Reading side-chain changes in a nanobody against lysozyme

The target is a lysozyme: MPPGELRMGDLGLDLIRHFEGFESEAYQDSVGVWTIGYGHTSNVRSGMVVTDGEAAQLLRGDVRDSAVAVQRRVEVPMLQQEFDALVSWTFNLGQGNLKASTLLKELNAGEHGKVPNEMRRWTRAGGEILDGLVRRRNSEANLWATGELKFDA

The starting binder is a nanobody: QVQLQESGGGLVQAGGSLRLSCAASGTIFSEFETGWYRQAPGKERELVASILGRHMRFYADSVKGRFTISRDNAKNTVYLQMNSLKPEDTAVYYCAVRLLGWNIDPDEGSYWGQGTQVTVSS

Predicted complex (target, then binder):
């Protein structure tokens, strides 16, 4: 399917929700930013409360820029599961990293089979491999390859 | 094309506070890993703090609980709030953006500002 016709599906959102954690009541993060749901910060105020369903809708909105970046940057057909995985990856790491990645170069050359390993290369922050990023990349790579969610311990 | 401008350095007494700022043009901080490094005389440059994605923040052990990294996406600016400063924090502090991830030589994958001096007197 052409990337421009794809939209973030439920599997991609479920993957993100697994790793981002849920807070029903507004709180201030470590730098004082008002936050609610699955890391949502726009128009959040003290005393706000959301249901899980409302937080999921906020997350769908928050992913939109990453979904648009994938639609714009990918020049080859994708499966829905591949789109969802890559949007999750892009949302976590930033669309600048998508633009600059070897992952994108290989994908646009038609090398869909190389993408899972390219995703797994992105496990470092601050120079250190983080177990949480390893697990998140593995789930994204598995969603890409198989269309199923799998979460390792 | 990528330009990073640090500000906010200076001389401060031990126990004091400073806030460093780094404004960027030619890149968007929220799209990459962005952070602060420091280099004291005779020492190698070391990571102080970084931010990746929406919320992921990392700190060197020597500054945990005293330093806080934050980012204002509207101003395309990253900050380092430095509290409870010690003479050992004296260094040139550099803003950096990491364009290519960590699987490549750290110096090759980053763009650096010119640095700002922080001096902590006893």
């Amino acid at each position: 399917m052409p990337p421009g016709e794809l939209r973030m599906g439920d599997l991609g959102l479920d993957l993100i929700r697994h790793f981002e954690g849920f807070e029903s009541e507004a709180y201030q993060d470590s730098v004082g930013v008002w936050t609610i749901g699955y890391g949502h910060t726009s128009n959040v105020r003290s005393g706000m409360v959301v249901t899980d369903g409302e937080a999921a809708q906020l997350l769908r909105g928050d992913v939109r820029d990453s979904a648009v970046a994938v639609q714009r940057r990918v020049e080859v057909p994708m499966l829905q599961q591949e789109f969802d995985a890559l949007v999750s990856w892009t949302f976590n790491l930033g669309q600048g990293n998508l633009k600059a990645s070897t992952l994108l170069k290989e994908l646009n050359a038609g090398e869909h089979g190389k993408v899972p390993n390219e995703m797994r290369r992105w496990t470092r922050a601050g120079g250190e491999i983080l177990d949480g990023l390893v697990r998140r990349r593995n789930s994204e790579a598995n969603l890409w390859a198989t269309g199923e969610l799998k979460f390792d311990a | 094309q990528v330009q990073l401008q640090e500000s906010g350095g200076g001389l401060v007494q031990a126990g004091g506070s400073l806030r460093l700022s780094c404004a960027a043009s030619g890149t968007i901080f929220s799209e990459f890993e962005t952070g602060w490094y420091r280099q004291a005389p005779g020492k190698e440059r070391e990571l102080v703090a970084s931010i990746l994605g929406r919320h992921m923040r990392f700190y060197a052990d020597s500054v945990k609980g005293r330093f806080t990294i934050s980012r204002d996406n509207a101003k395309n600016t990253v900050y380092l709030q430095m509290n409870s400063l010690k003479p050992e924090d004296t260094a040139v502090y550099y803003c950096a953006v990491r364009l290519l991830g960590w699987n490549i030589d750290p110096d090759e994958g980053s763009y650096w500002g010119q640095g700002t001096q922080v001096t902590v007197s006893s």

The site spans the target's acidic Glu20 and Asp29, a loop at Tyr38 and Gly39, the mostly helical stretch from Phe91 to Asn97, and the segment from Arg121 to Gly127. Numbering is sequential along each chain, not by an antibody scheme. All structures and binding outcomes here are computed, not measured. Each trial alters the baseline, the best design so far.

What does M56R do in CDR2? Computed binding falls sharply. Met56 packs against the target's Asn92, whereas the arginine variant has no reliable docked structure. A charge may be hard to accommodate where a neutral, flexible chain lay.

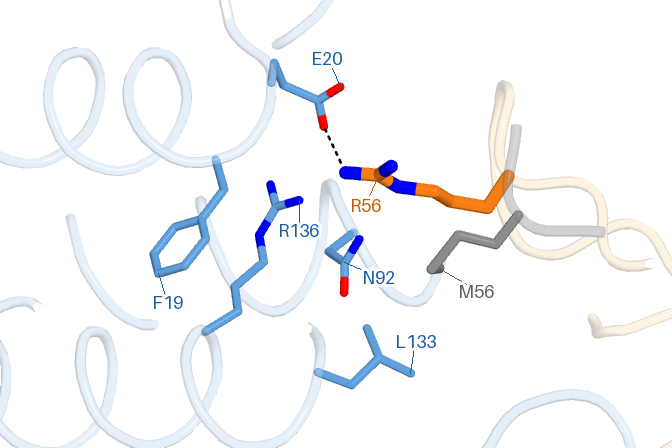
M56R near the target's Glu20, Asn92 and Leu133, with the old side chain gray, the new one orange and target residues blue. Each close-up shows one of several predicted models, with close polar atoms joined by dashes; the text follows the consensus of the predictions, so the two can differ.

How does F58T+N103E, in CDR2 and CDR3, fare? Predicted binding is improved, and both changes enter the baseline. Phe58 only grazed the target's Ala125 and Gly126, while the smaller threonine rests against Gly126. Glu103 firms up a faint contact with the target's Arg121, plausibly through opposite charge. The binder's His55 loses the target's Gly39. Neither change can be credited separately.

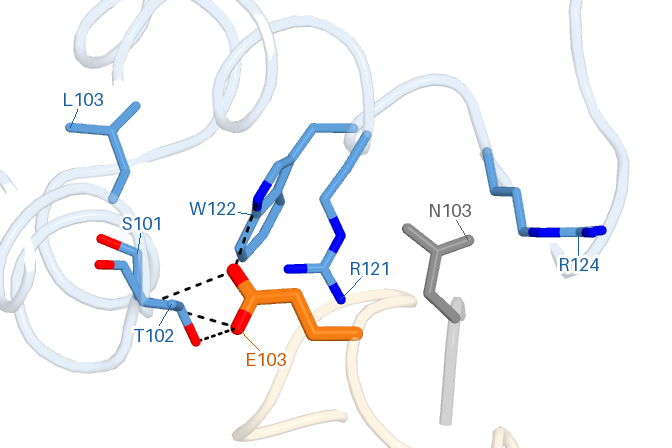
N103E beside the target's Arg121, Trp122 and Arg124.

What follows from L52I+T58E, both in CDR2? Computed binding drops steeply, with no dependable placement of the binder. Leu52 had packed on the target's Leu93 and Ala125, and Thr58 on its Gly126. Either isoleucine's earlier branching or glutamate's charge could spoil that fit.

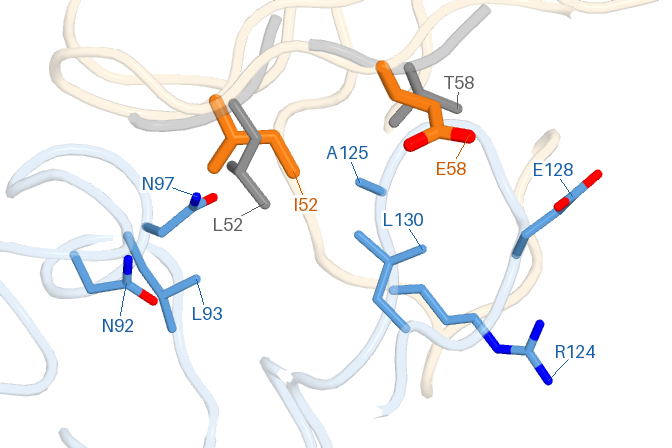
L52I+T58E near the target's Leu93, Ala125 and Glu128.

And R57K+L100S, in CDR2 and CDR3? The pair is predicted to be harmful. Lys57, like the arginine in this baseline, only brushes the target's Asp29 and Val31, and Ser100 gives up a light touch on its Ala100. The binder's Arg54 also stops packing on the target's Gly39. These small shifts leave the cause unclear.

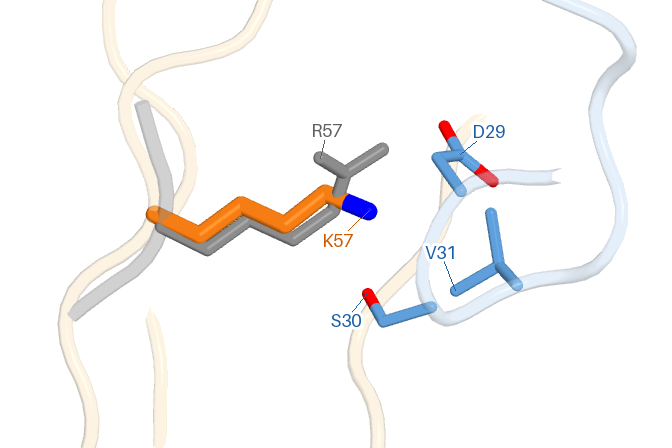
R57K beside the target's Asp29, Ser30 and Val31.

What happens with F32N in CDR1? Predicted binding is greatly reduced, and no convincing complex emerges. Phe32 lies against the target's Gly96. Glycine leaves backbone exposed for a flat ring to cover, which a small polar amide probably cannot do as well.

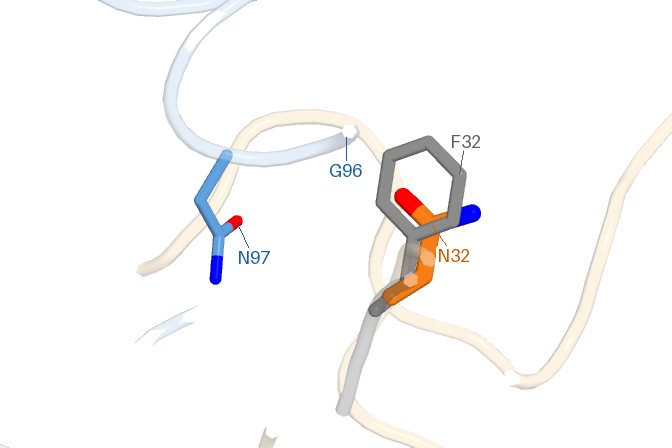
F32N near the target's Gly96 and Asn97.

What about L100G+G101P in CDR3? Computed binding goes up, making this the baseline. Gly101 scarcely reached the target's Trp122, but proline packs on both Trp122 and Arg121. Position 100 trades one faint contact for others, and the binder's Phe32 gains the target's Asn97. A flexible glycine beside a rigid proline may shape the loop to fit, though their contributions are not separated.

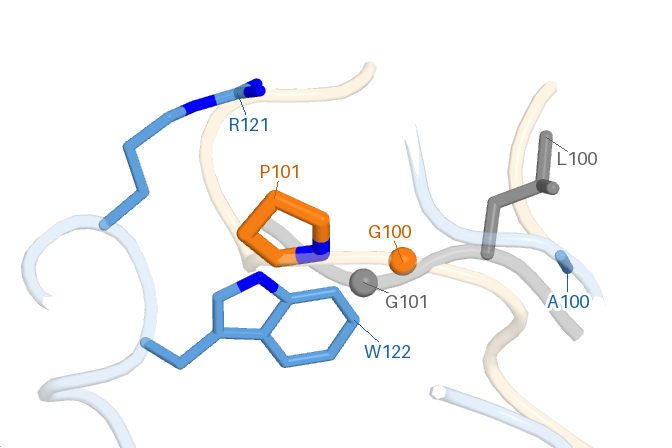
L100G+G101P near the target's Ala100, Arg121 and Trp122.

Where does H55R+E103K, in CDR2 and CDR3, lead? Predicted binding is reduced. Arg55 turns histidine's hydrogen bond with the target's Glu20 into a salt bridge, but Lys103 loses the bridge that glutamate by now makes with its Arg121. The binder's Arg54 and Thr58 also shed contacts. Like charges at Lys103 and Arg121 may outweigh the gain.

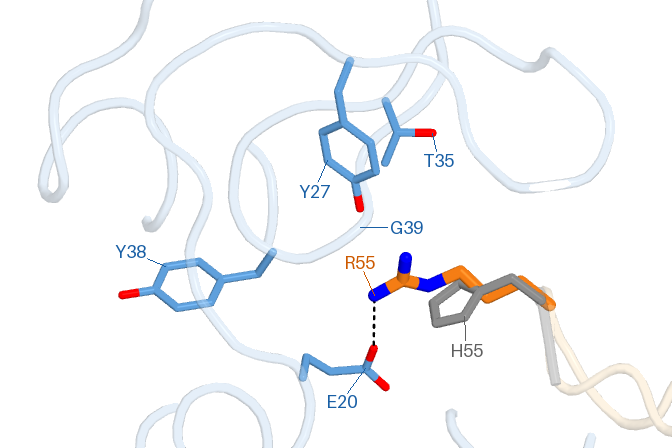
H55R near the target's Glu20, Tyr38 and Gly39.

How does E31N+R57L, in CDR1 and CDR2, compare? Computed binding goes far down. Asn31 keeps the backbone hydrogen bonds to the target's Gly96 and Asn97, but packs on Gly96 instead of Gln95. Leu57 still meets the target's Val31 but cannot replace arginine's salt bridge with its Asp29. The binder's Arg54 loosens too, so several losses may contribute.

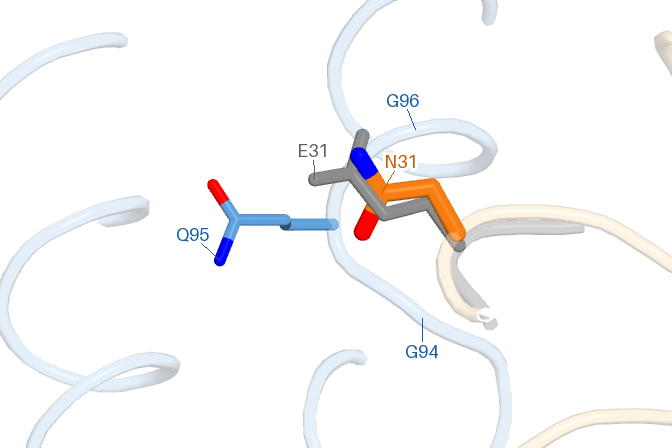
E31N beside the target's Gly94, Gln95 and Gly96.

What comes of F32W+R98H, in CDR1 and CDR3? This is predicted to be very harmful. Trp32 keeps the target's Gly96 but exchanges Asn97 for Ala100, and His98 loses arginine's slight contact with Asn97. The binder's Glu31, Pro101 and Trp102 each lose a contact, suggesting that the pair displaces both loops.

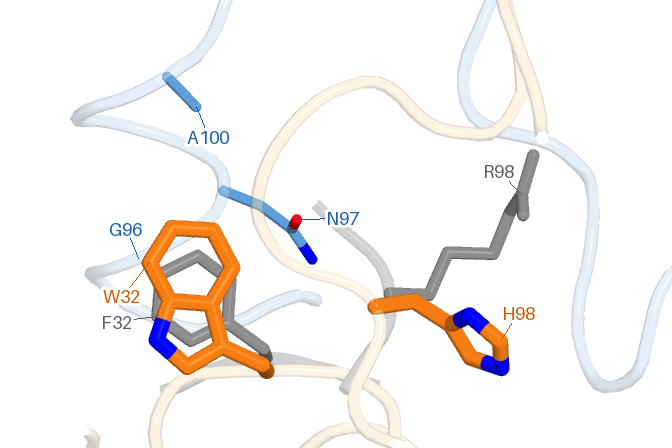
F32W+R98H near the target's Gly96, Asn97 and Ala100.

What is the effect of S50N+E103P, in CDR2 and CDR3? Computed binding declines. Asn50 packs on the target's Gly126, which serine only skimmed, while the binder's Thr58 loses Ala125 and Gly126, perhaps crowded out. Proline has no charge to sustain the salt bridge from position 103 to the target's Arg121.

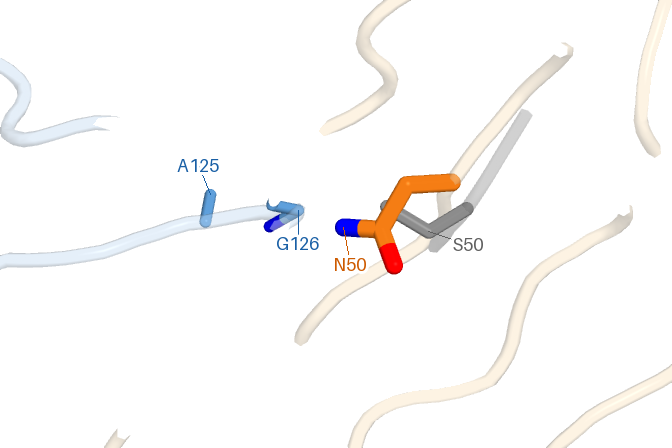
S50N beside the target's Ala125 and Gly126.

How does E31T fare in CDR1? Predicted binding is much reduced, with no trustworthy docking. Glu31 packs on the target's Gln95 and bonds backbone to backbone with Gly96 and Asn97. Threonine has the same backbone atoms, so the likely problem is its shorter, branched, uncharged side chain.

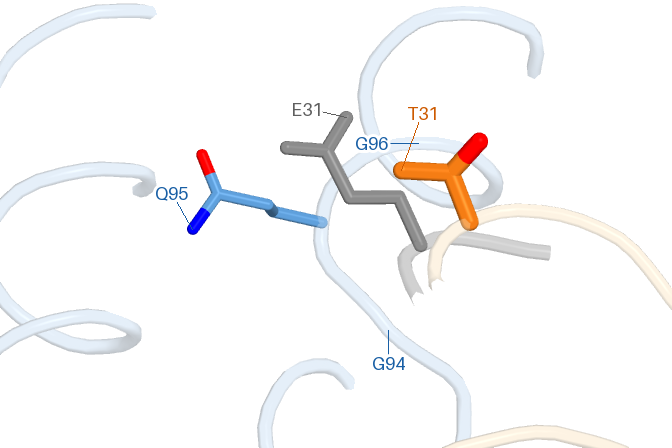
E31T near the target's Gly94, Gln95 and Gly96.

What does F32Y+S50I, in CDR1 and CDR2, bring? There is a large fall in computed binding. Tyr32 keeps the target's Gly96 but loses Asn97, and Ile50 packs on its Ala125. Despite new packing in CDR2, the binder's Arg54 loses its salt bridge to the target's Glu20 and its hydrogen bonds to Tyr38 and Gly39. The added bulk may shift the binder.

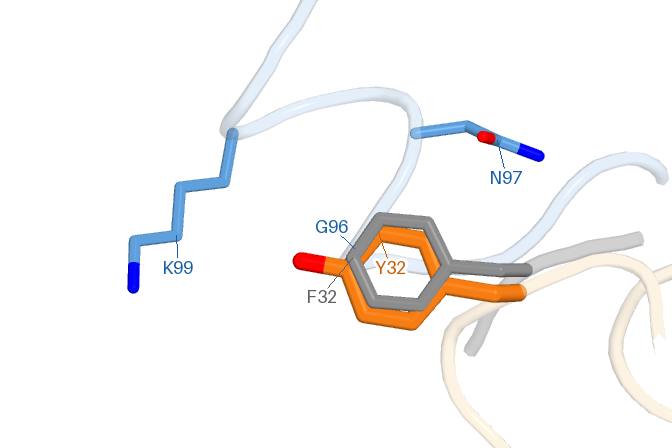
F32Y near the target's Gly96, Asn97 and Lys99.

And E31D+F32R, side by side in CDR1? Computed binding drops heavily. The shorter Asp31 packs on the target's Gly94 instead of Gln95 and rearranges the hydrogen bonds, while Arg32 only grazes the surface the ring covered. The binder's Leu52 and Arg54 lose contacts too, so the disturbance appears to reach CDR2.

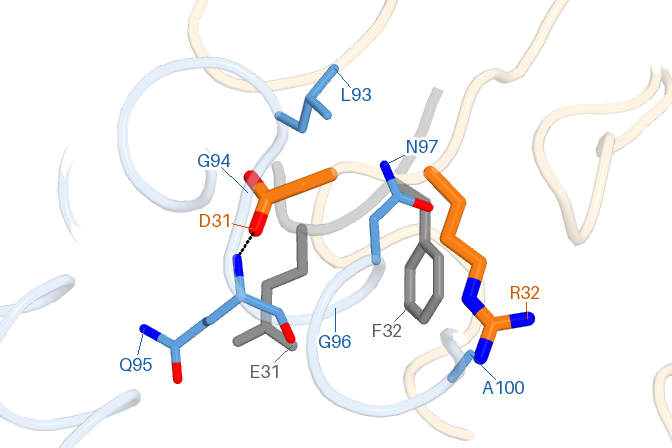
E31D+F32R along the target's Gly94, Gln95, Gly96 and Asn97.

What does R54N+R57L do in CDR2? Predicted binding is reduced by a wide margin. Arg54 bridges to the target's Glu20, hydrogen bonds to the backbone of Tyr38 and Gly39, and packs on Phe91. The short, neutral asparagine merely brushes Phe91. Leu57 again forfeits the bridge to the target's Asp29, so both acids lose these positive partners.

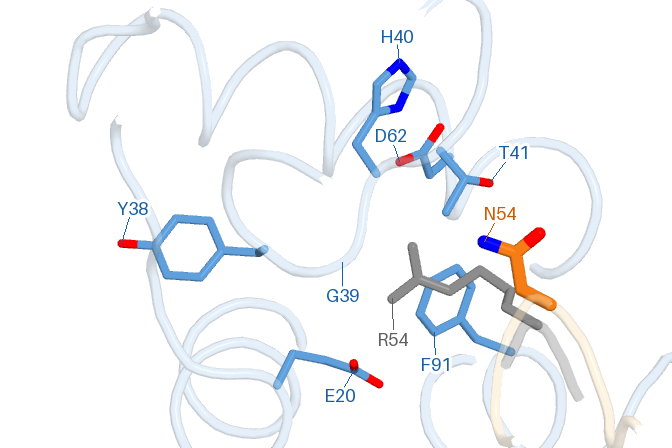
R54N near the target's Glu20, Tyr38, Gly39, Asp62 and Phe91.

What happens with W102D in CDR3? The change is predicted to be helpful and joins the baseline. Tryptophan packed on the target's Arg124, Gly126 and Gly127, whereas aspartate has only slight contact with Arg121 and Arg124. The binder's Arg98 gains a hydrogen bond to the backbone of Arg124. Removing the ring may make room for that bond, and an acid probably suits the nearby arginines.

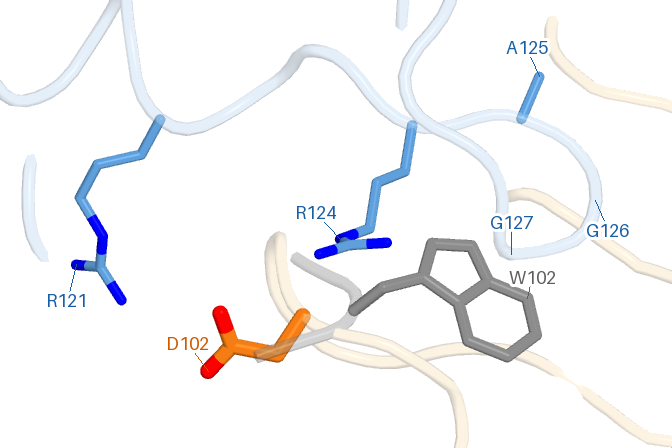
W102D beside the target's Arg121, Arg124, Gly126 and Gly127.

How does F29L+D105R, in CDR1 and CDR3, compare? Predicted binding is essentially unchanged, so the baseline stays. Neither position has a lasting target contact before or after, which may be why even a charge reversal is tolerated.

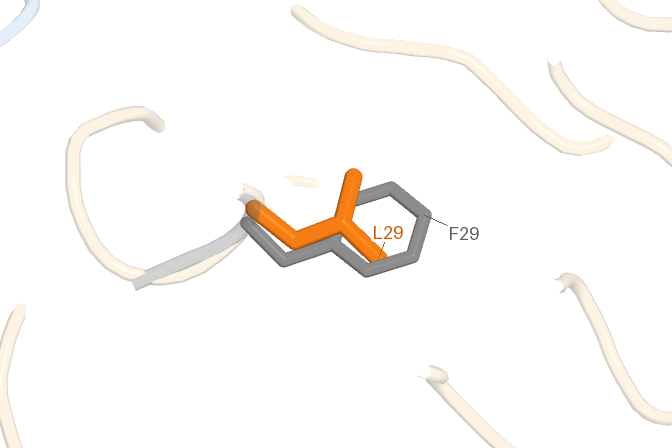
F29L, with no target residue close enough to draw.

What about L99V+D105R, both in CDR3? The pair is predicted to be harmless, but brings no gain and is not kept. Val99 lightly touches the target's Asn97 and Ala100, where leucine had no stable contact, and Arg105 again finds no partner.

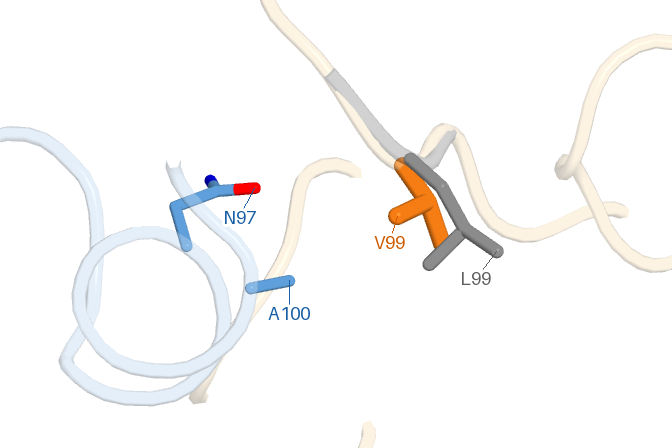
L99V near the target's Asn97 and Ala100.

What follows from R98P in CDR3? Computed binding goes down. Proline cannot donate the hydrogen bond that Arg98 makes to the backbone of the target's Arg124. The binder's Pro101 and Asp102 gain contacts, suggesting a rearranged loop, but these apparently do not compensate.

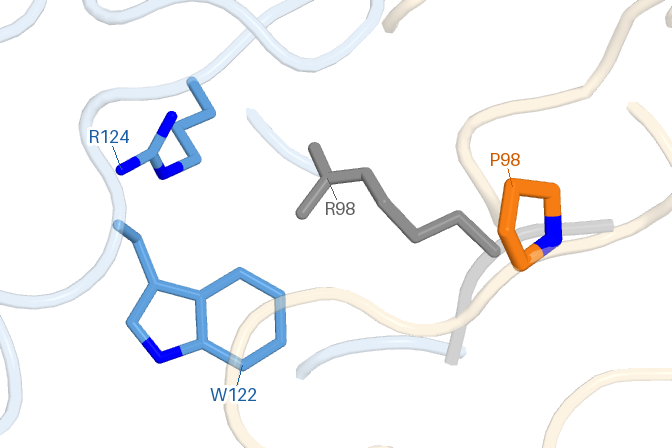
R98P near the target's Trp122 and Arg124.

The best design carries F58T+L100G+G101P+W102D+N103E. Its predicted binding is far better than the start's, and its interface is modelled with confidence.

Its sequence is: QVQLQESGGGLVQAGGSLRLSCAASGTIFSEFETGWYRQAPGKERELVASILGRHMRTYADSVKGRFTISRDNAKNTVYLQMNSLKPEDTAVYYCAVRLGPDEIDPDEGSYWGQGTQVTVSS

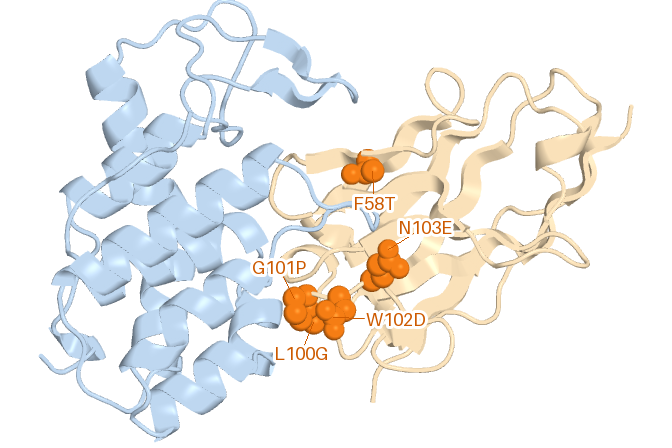
The final complex, with the target pale blue, the binder pale orange and the side chains that differ from the start as orange spheres.

In CDR1, the predictions favor glutamate at 31 and phenylalanine at 32, against the target's Gln95 to Asn97. Every variant altering either fares far worse in computed binding, even with similar chemistry. The binder's Glu33, never varied, bonds to the backbone of the target's Gly126.

In CDR2, they favor arginine at 54, facing the target's Glu20, Asp62 and the backbone of Tyr38 and Gly39, and arginine at 57, facing its Asp29. Leucine at 52 and threonine at 58 supply close packing, though these four positions were only changed in pairs. Methionine is preferred to arginine at 56.

In CDR3, they favor arginine at 98 for its bond to the target's backbone, glycine and proline at 100 and 101 beside the target's Trp122, and acids at 102 and 103 near its Arg121 and Arg124. In the final model, Glu103 bridges to Arg124. The predictions argue against tryptophan at 102, losing the acid at 103, and accepting new packing at the cost of Arg54's polar bonds.